# Reshaping a nanobody against a corrinoid adenosyltransferase

The nanobody covered a mostly helical surface of a corrinoid adenosyltransferase from Bacteroidota, where charged side chains lay beside nonpolar patches and an adjoining loop. All structures here were modeled, so every effect on binding is a prediction rather than a measurement.

Target sequence: MKVYTKTGDDGTTSLIGGKRVKKNNPRLETYGTIDELNSYLGLIASYHISTAIDEFILDIQKKLMLVSSHIANEDKKIVLPDIEINDITIIENKIDELSESLPTLNSFVIPGGSQTAAFCNITRTVCRRAERNLISLNEIANVSALHIQYFNRLSDFLFVLGRYSFVSSNLKEIYWNGK

Starting nanobody: QVQLQESGGGLVQAGGSLRLSCAASGGTFSNRDLAWFRQAPGKAREFAAGIAAIDGATDYEDSVKGRFTISRDNAKNTMYLQMNSLKPEDTAVYYCAAGYFNSGGDLPSPSRYYYWGKGTQVTVSS

The predicted pose of the binder on its target:
Amino acid sequence: MKVYTKTGDDGTTSLIGGKRVKKNNPRLETYGTIDELNSYLGLIASYHISTAIDEFILDIQKKLMLVSSHIANEDKKIVLPDIEINDITIIENKIDELSESLPTLNSFVIPGGSQTAAFCNITRTVCRRAERNLISLNEIANVSALHIQYFNRLSDFLFVLGRYSFVSSNLKEIYWNGK
Amino acid sequence: QVQLQESGGGLVQAGGSLRLSCAASGGTFSNRDLAWFRQAPGKAREFAAGIAAIDGATDYEDSVKGRFTISRDNAKNTMYLQMNSLKPEDTAVYYCAAGYFNSGGDLPSPSRYYYWGKGTQVTVSS
């Protein structure tokens, strides 16, 4: 879905509903960050951690498309499919499932060590930026509390997924103890 | 899905002590930030105490500092709240809460926590 028209070269664009806005508009910042996040999820999926995880990531990508549609729907007159509370529960359950196979953390994990783990951590930071964008947007527009909660859980999932991909490949995590 | 069960609530005289317990089933407390929230009659649910997953750092609401102590026993999948020098103002339903570790951690924030117990009543009589 396009957020803007091809006339965006003059520093303006349009949203769903036809209103022209500046490219640095908070709604467009949020939409762009979610698009970036979704692209990084696609990158993670290209490493094929497992068929089950690939399918789970695709489901997340579809849910992000729903959120993006709502973010672009400025006037709220268009009825759109949306995230439901069960979508939050599904991510929470996946976090718990993956975490059960991981060592208990006694120290902070140093990011990286493999391409898959590194991109999971990069994607997590983009997800946290998207969450901050949603919170900021909510100060001037009504943003669904479920959207903000979904991104909060998604950042936790990406942390756990990075650890899972690293540990499941028999690689040793590197920890930082403040020194 | 993780389920949380509080115990140890009850009626106690002012100045007395109680120890609340929170047991988890269907999952583990490992890698989770844990907290106690409370809701007094006619008031919003508020943070009382929290304990971080990684470094065990604790945070307390100002009115309970020095009187309440949060602790965890991951091997027993249990969290505790030791409440000493209880006051009538501590009368509330106490909820245990658990979420996943989040490095941006704000223990008092309710949005951090995925799972909540049904609560246990604490009543402090004067």

Numbering is sequential along each chain rather than following an antibody scheme. Residues belong to the nanobody unless assigned to the target. Each round made its swaps together on the running best, initially the starting design, and was compared with it.

## Round 1: p.Arg32Tyr/p.Asn102Ile

The calculation strongly disfavored p.Arg32Tyr/p.Asn102Ile. Arg32 in CDR1 had formed a salt bridge with target Asp96, and Asn102 in CDR3 a hydrogen bond with target Arg128. Tyrosine lacks the charge and isoleucine the polar group, so either could have hurt. No reliable pose emerged, and the starting design stayed.

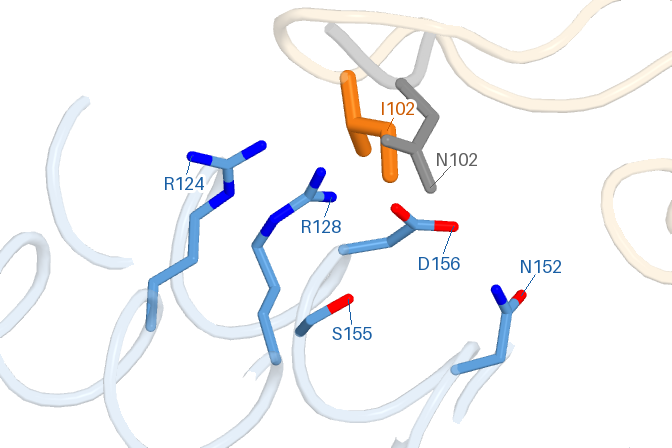
The p.Asn102Ile site near target Arg124, Arg128 and Asp156, with the old side chain gray, the new one orange and target residues blue. Only one of the repeated predictions is pictured each time, with dashes for its possible hydrogen bonds; the text counts only contacts that most of the models share.

## Round 2: p.Ser30Gly/p.Asn31Val

With p.Ser30Gly/p.Asn31Val, predicted affinity was far lower. In CDR1, Ser30 had only grazed target Thr104, while Asn31 had rested against it and hydrogen-bonded to the target's Leu105 backbone. The variant could not be placed reliably, perhaps because valine's side chain cannot make that bond.

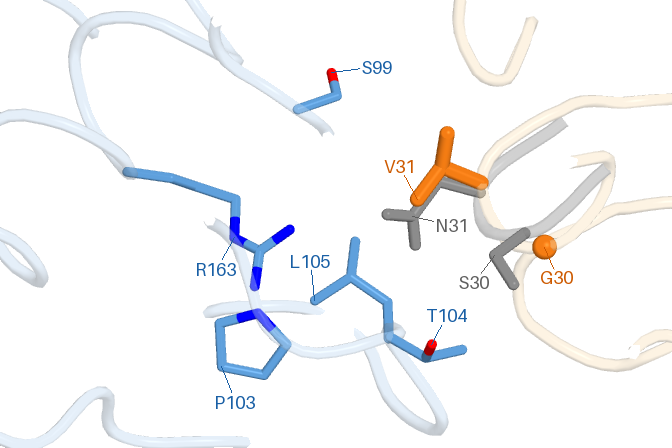
The p.Ser30Gly/p.Asn31Val variant laid onto the earlier pose, near target Thr104 and Leu105.

## Round 3: p.Gly104Arg/p.Tyr114Ser

The CDR3 pair p.Gly104Arg/p.Tyr114Ser brought a large predicted loss. Tyr114 had lain against target Glu92, Ile95 and Arg153 and hydrogen-bonded to target Asp156, a span too great for serine. The other swap put a positive charge where glycine had brushed target Arg128. With the pose uncertain, both explanations remained inferences.

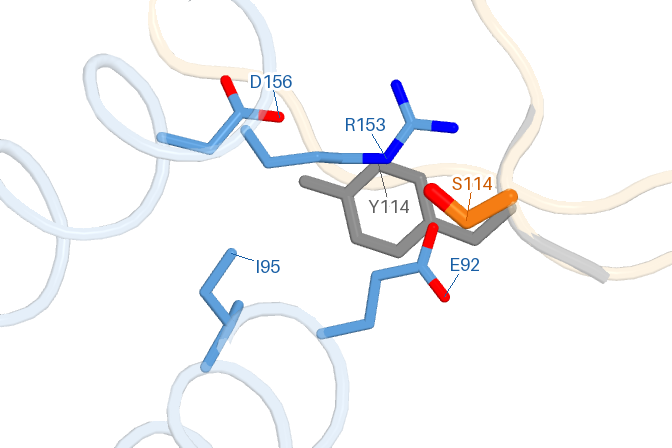
The p.Tyr114Ser site, laid onto the earlier pose, with target Glu92, Ile95, Arg153 and Asp156.

## Round 4: p.Ser30Asn/p.Tyr115Asn

The p.Ser30Asn/p.Tyr115Asn variant was predicted to bind more weakly. Ser30 had made little contact, but Tyr115 in CDR3 had both leaned on and hydrogen-bonded to target Asp96. The shorter asparagine may have fallen short of that partner, although no dependable pose was available to check.

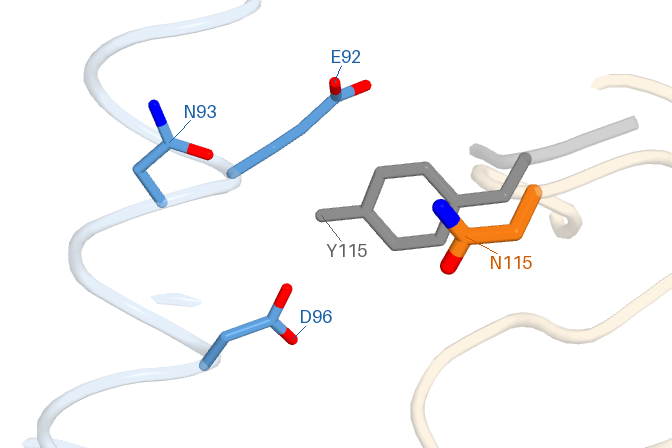
The p.Tyr115Asn site with target Glu92, Asn93 and Asp96.

## Round 5: p.Ile54Thr/p.Tyr100Thr

Making p.Ile54Thr/p.Tyr100Thr was predicted to diminish binding sharply. Ile54 in CDR2 had sat against target Leu105, Ser107 and Phe108, and Tyr100 in CDR3 against target Ile95, Asp156, Phe159 and Val160. Small, polar threonines probably covered these largely nonpolar patches poorly, and the model found no convincing placement.

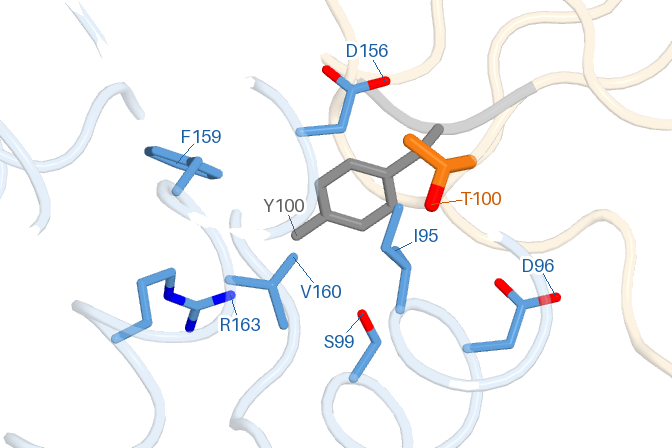
The p.Tyr100Thr site with target Ile95, Asp156, Phe159 and Val160.

## Round 6: p.Ile54Ser/p.Tyr115Asn

Predicted affinity was much lower for p.Ile54Ser/p.Tyr115Asn, whose pose was also unresolved. The swaps removed isoleucine's bulk from the target loop and tyrosine's reach toward target Asp96. The drop exceeded that of round 4, which shared p.Tyr115Asn, hinting that serine suited position 54 poorly.

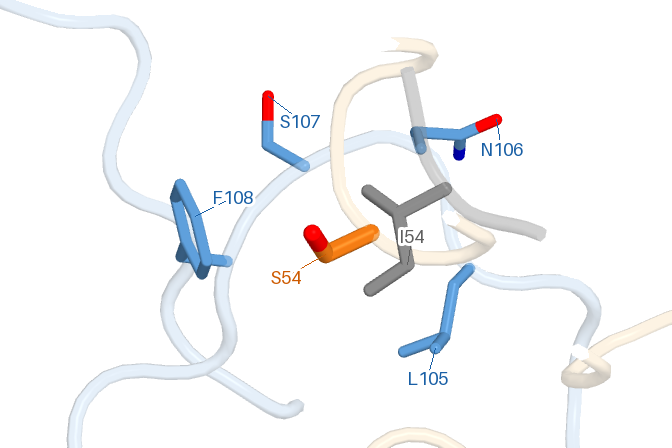
The p.Ile54Ser site beside target Leu105, Ser107 and Phe108.

## Round 7: p.Ser103Pro/p.Gly105Arg

The calculation favored p.Ser103Pro/p.Gly105Arg, which became the running best. In CDR3, Ser103 had hydrogen-bonded to target Arg124. Proline bonded through its backbone to target Arg124 and Arg128, and nestled against target Arg124 and Phe159.

Gly105 had lacked a steady contact, whereas arginine formed salt bridges with target Glu131 and Asp156 and hydrogen bonds with target Ser155 and the target's Asn152 backbone. Those acidic partners plausibly offset the like charge of nearby target Arg128, though neither swap was tested alone.

Elsewhere, Tyr100 left target Asp156 and bonded to target Ser99, while Asn31 and Asp55 gained bonds to the target loop's backbone.

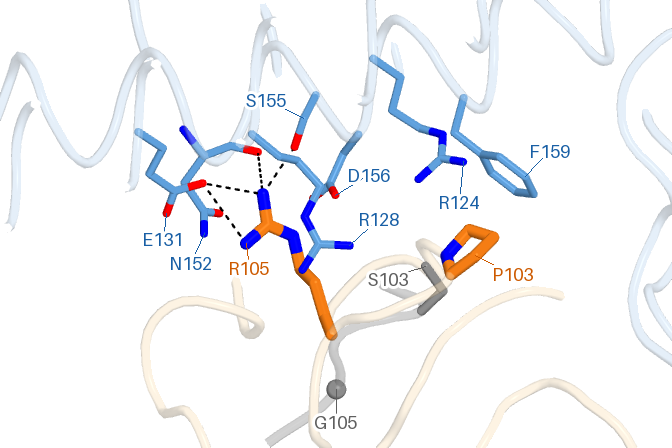
The p.Ser103Pro/p.Gly105Arg sites with target Arg124, Arg128, Glu131, Asp156 and Phe159.

## Round 8: p.Asp55Ser/p.Tyr114Leu

A large predicted loss followed p.Asp55Ser/p.Tyr114Leu. Asp55 in CDR2 had shared a backbone hydrogen bond with target Asn106, but serine merely skimmed target Phe108. Leu114 retained only target Arg153 among tyrosine's partners and could not hydrogen-bond to target Asp156. Nonpolar bulk alone seemed insufficient there.

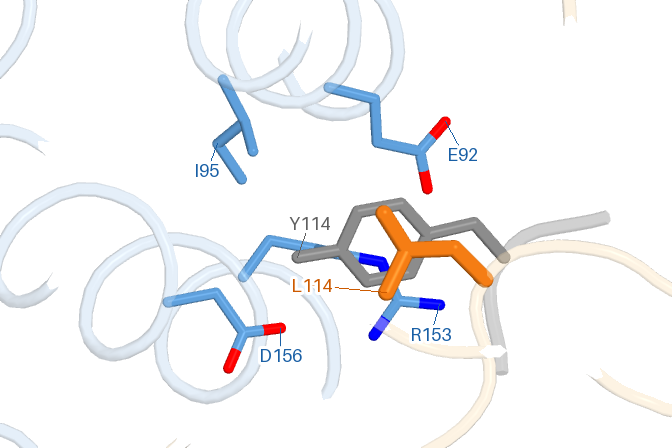
The p.Tyr114Leu site with target Glu92, Ile95, Arg153 and Asp156.

## Round 9: p.Asn31Phe/p.Arg32Leu

The p.Asn31Phe/p.Arg32Leu design was predicted to bind far more weakly. Asn31 had bonded to the backbone of target Pro103 and Leu105, and Arg32 had paired with target Asp96. Two nonpolar side chains could supply neither interaction, which may explain why no trustworthy pose appeared.

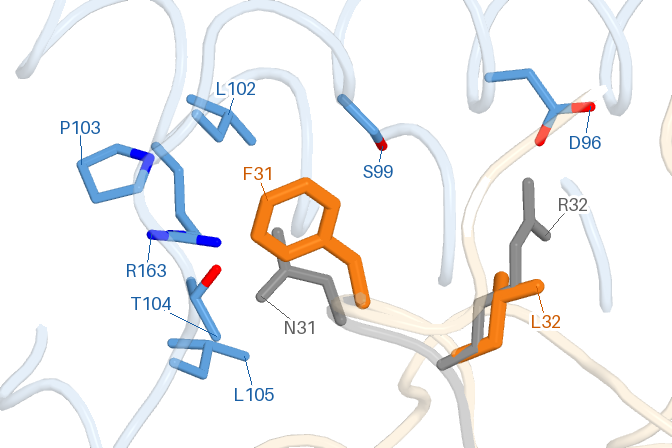
The p.Asn31Phe/p.Arg32Leu variant laid onto the earlier pose, near target Asp96, Pro103 and Leu105.

## Round 10: p.Tyr100Asp/p.Phe101Met

In CDR3, p.Tyr100Asp/p.Phe101Met was heavily disfavored by the calculation. Tyr100 had contacted target Ile95, Ser99 and Val160, and Phe101 target Leu105, Phe108 and Phe159. Losing both rings and bringing a charge to a greasy patch were likely costs, but the binding geometry was left undetermined.

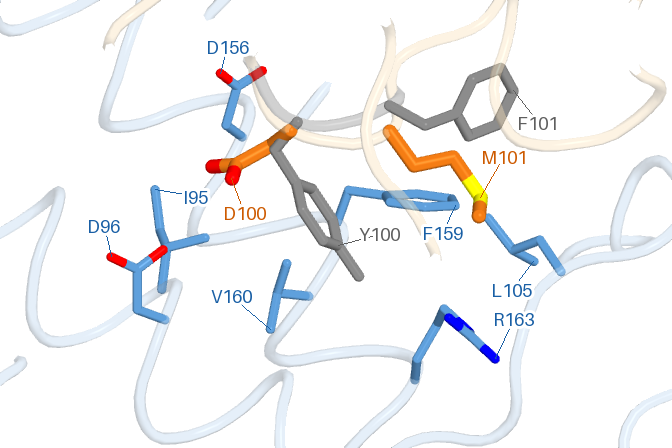
The p.Tyr100Asp/p.Phe101Met variant laid onto the earlier pose, near target Ile95, Leu105, Phe159 and Val160.

## Round 11: p.Ile54Pro/p.Ser111Leu

Introducing p.Ile54Pro/p.Ser111Leu was predicted to boost binding, and both swaps were carried forward. Pro54 gave up isoleucine's contact with target Leu105, kept target Ser107 and Phe108, and added a backbone bond to target Ser107. Unlike threonine or serine, it preserved a wholly nonpolar side chain.

In CDR3, Leu111 kept serine's backbone bond to target Arg153 and also settled against target Gln149 and Asn152, so extra buried surface may have helped. Meanwhile, Asp55 traded its bond to target Asn106 for contact with target Phe108.

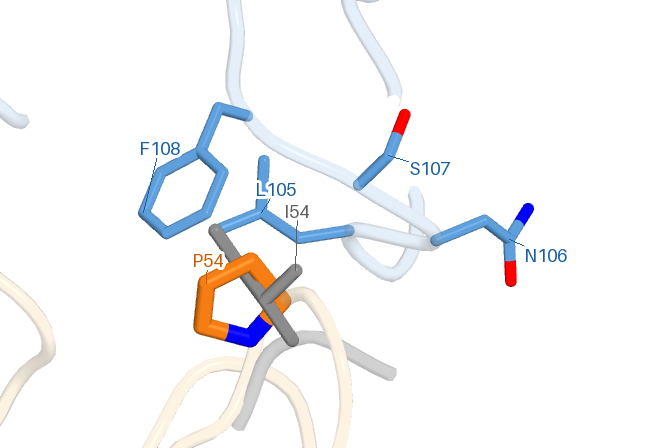
The p.Ile54Pro site beside target Leu105, Ser107 and Phe108.

## Round 12: p.Tyr100Ser/p.Asn102Asp

For p.Tyr100Ser/p.Asn102Asp, predicted affinity was far lower, with no credible pose. Serine lacked the ring that had met target Ile95 and Ser99. Asn102 had by then been hydrogen-bonding to target Arg124, Ser155 and Asp156. Aspartate cannot donate hydrogen bonds as an amide does, and might have been repelled by target Asp156.

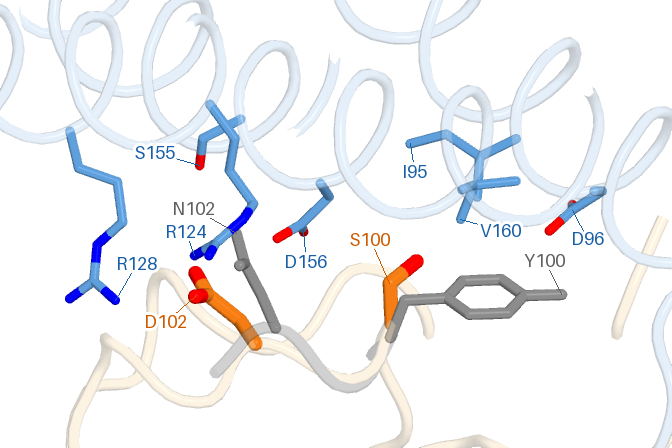
The p.Tyr100Ser/p.Asn102Asp variant laid onto the earlier pose, near target Ile95, Arg124, Ser155 and Asp156.

## Round 13: p.Ala57Ile/p.Arg112Asn

A predicted gain made p.Ala57Ile/p.Arg112Asn the running best. Ala57 in CDR2 had made no lasting contact, whereas isoleucine reached the ring of target Phe108. Arg112 in CDR3 had only brushed target Asn152 and Arg153, and asparagine hydrogen-bonded to the former.

Either new contact could have outweighed the accompanying losses, including Pro54's bond to target Ser107 and Arg105's packing against target Asn152. Asp55 also left target Phe108 and regained its bond to target Asn106.

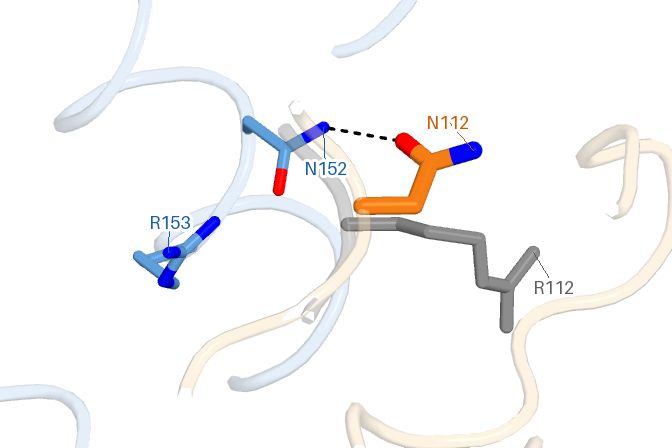
The p.Arg112Asn site with target Asn152 and Arg153.

## Round 14: p.Tyr100Arg/p.Tyr113Leu

The p.Tyr100Arg/p.Tyr113Leu pair was predicted to diminish binding greatly and yielded no settled pose. Flexible, charged arginine was probably a poor substitute for a ring against target Ile95 and Val160. Tyr113 in CDR3 had bonded to target Arg153 through its backbone, which leucine shares, so the contacts did not reveal that swap's role.

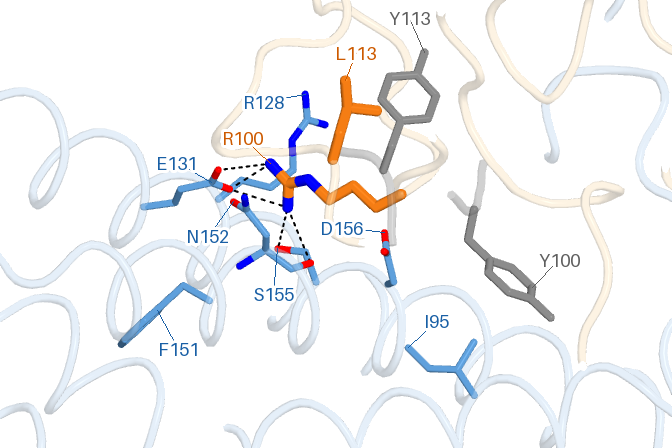
The p.Tyr100Arg/p.Tyr113Leu sites with target Ile95, Asn152 and Asp156.

## Round 15: p.Leu111Gln/p.Tyr114Gln

The calculation strongly disfavored p.Leu111Gln/p.Tyr114Gln. Leu111 had covered target Ile148, Gln149 and Asn152 and bonded to target Arg153, but glutamine scarcely reached target Asn152. Gln114 kept only target Arg153, losing the bond to target Asp156. Tyr100 picked up target Glu92 and Arg153, apparently without making up for the lost packing.

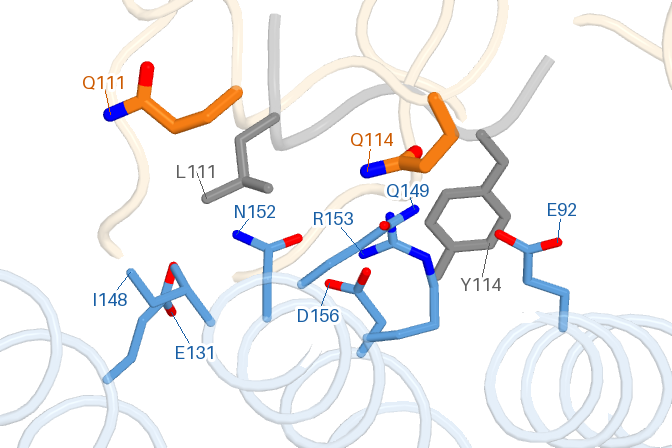
The p.Leu111Gln/p.Tyr114Gln sites with target Glu92, Gln149, Asn152, Arg153 and Asp156.

## Round 16: p.Asn102Asp/p.Asn112Thr

With p.Asn102Asp/p.Asn112Thr, the nanobody was predicted to bind much more weakly. Asp102 formed salt bridges with target Arg124 and Arg128, but lost asparagine's bonds to target Ser155 and Asp156 and sat close to the latter's negative charge. Thr112 dropped the bond to target Asn152. The new salt bridges seemingly could not repay these costs.

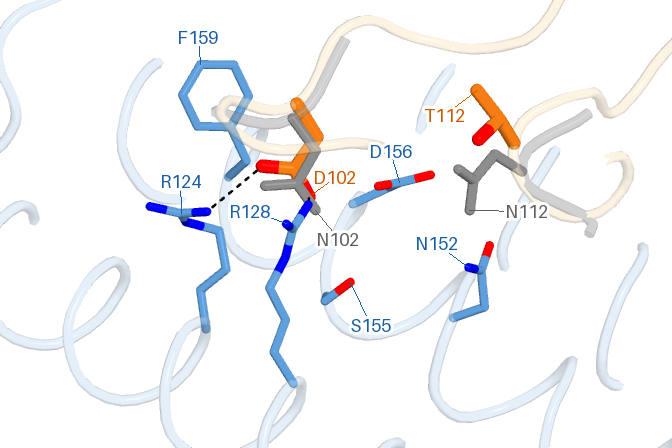
The p.Asn102Asp/p.Asn112Thr sites with target Arg124, Arg128, Asn152 and Asp156.

## Round 17: p.Tyr100His/p.Phe101Tyr

The p.Tyr100His/p.Phe101Tyr variant was predicted to bind more tightly and was kept. His100 preserved tyrosine's packing against target Ile95 and Val160 and its bond to target Ser99. Unlike the earlier replacements there, it retained an aromatic ring. Tyr101 met target Leu105, Phe108 and Phe159, just as phenylalanine had.

These similar contacts did not explain the improvement, although Ser30 gained a bond to target Thr104 and Asp55 new packing against target Asn106.

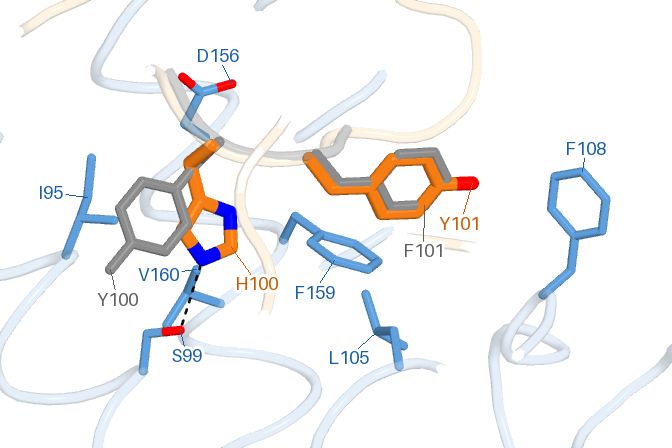
The p.Tyr100His/p.Phe101Tyr sites with target Ile95, Ser99, Phe108, Phe159 and Val160.

## The final design

The overall best combined the swaps from rounds 7, 11, 13 and 17. Its predicted affinity was far higher than the starting design's, and its interface was modeled with confidence.

Final nanobody: QVQLQESGGGLVQAGGSLRLSCAASGGTFSNRDLAWFRQAPGKAREFAAGIAAPDGITDYEDSVKGRFTISRDNAKNTMYLQMNSLKPEDTAVYYCAAGHYNPGRDLPSPLNYYYWGKGTQVTVSS

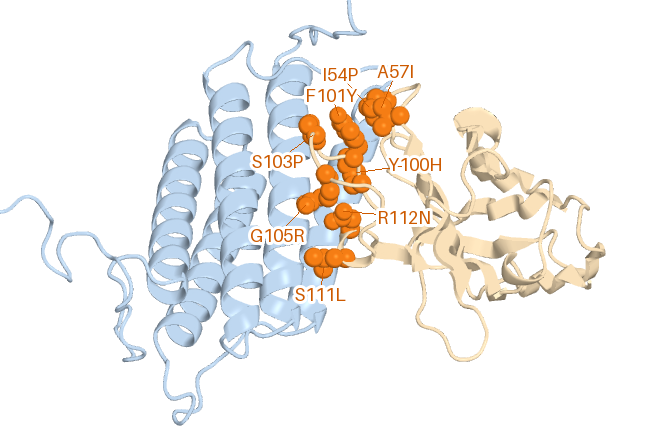
The whole final complex, with the target pale blue, the nanobody pale orange and side chains differing from the start as orange spheres.

## What this target wants

Because swaps came in pairs, single-position preferences remain inferences. The predictions favored aromatic rings at nanobody positions 100 and 101, over the target's Ile95, Leu105, Phe108, Phe159 and Val160, and tyrosine at 114, combining broad packing with a bond to target Asp156. Nonpolar Pro54 and Ile57 suited target Phe108, while Leu111 added cover on a helix.

On the charged face, they favored neutral Asn102, Pro103 with its backbone bonds, Arg105 reaching target Glu131 and Asp156, and Asn112 bonding to target Asn152. Keeping Asn31 against the target loop's backbone, and Arg32 and Tyr115 against target Asp96, was also preferred.

The calculations argued against small polar residues at 54, non-aromatic replacements at 100 or 114, nonpolar residues at 31, and an acid at 102 beside target Asp156.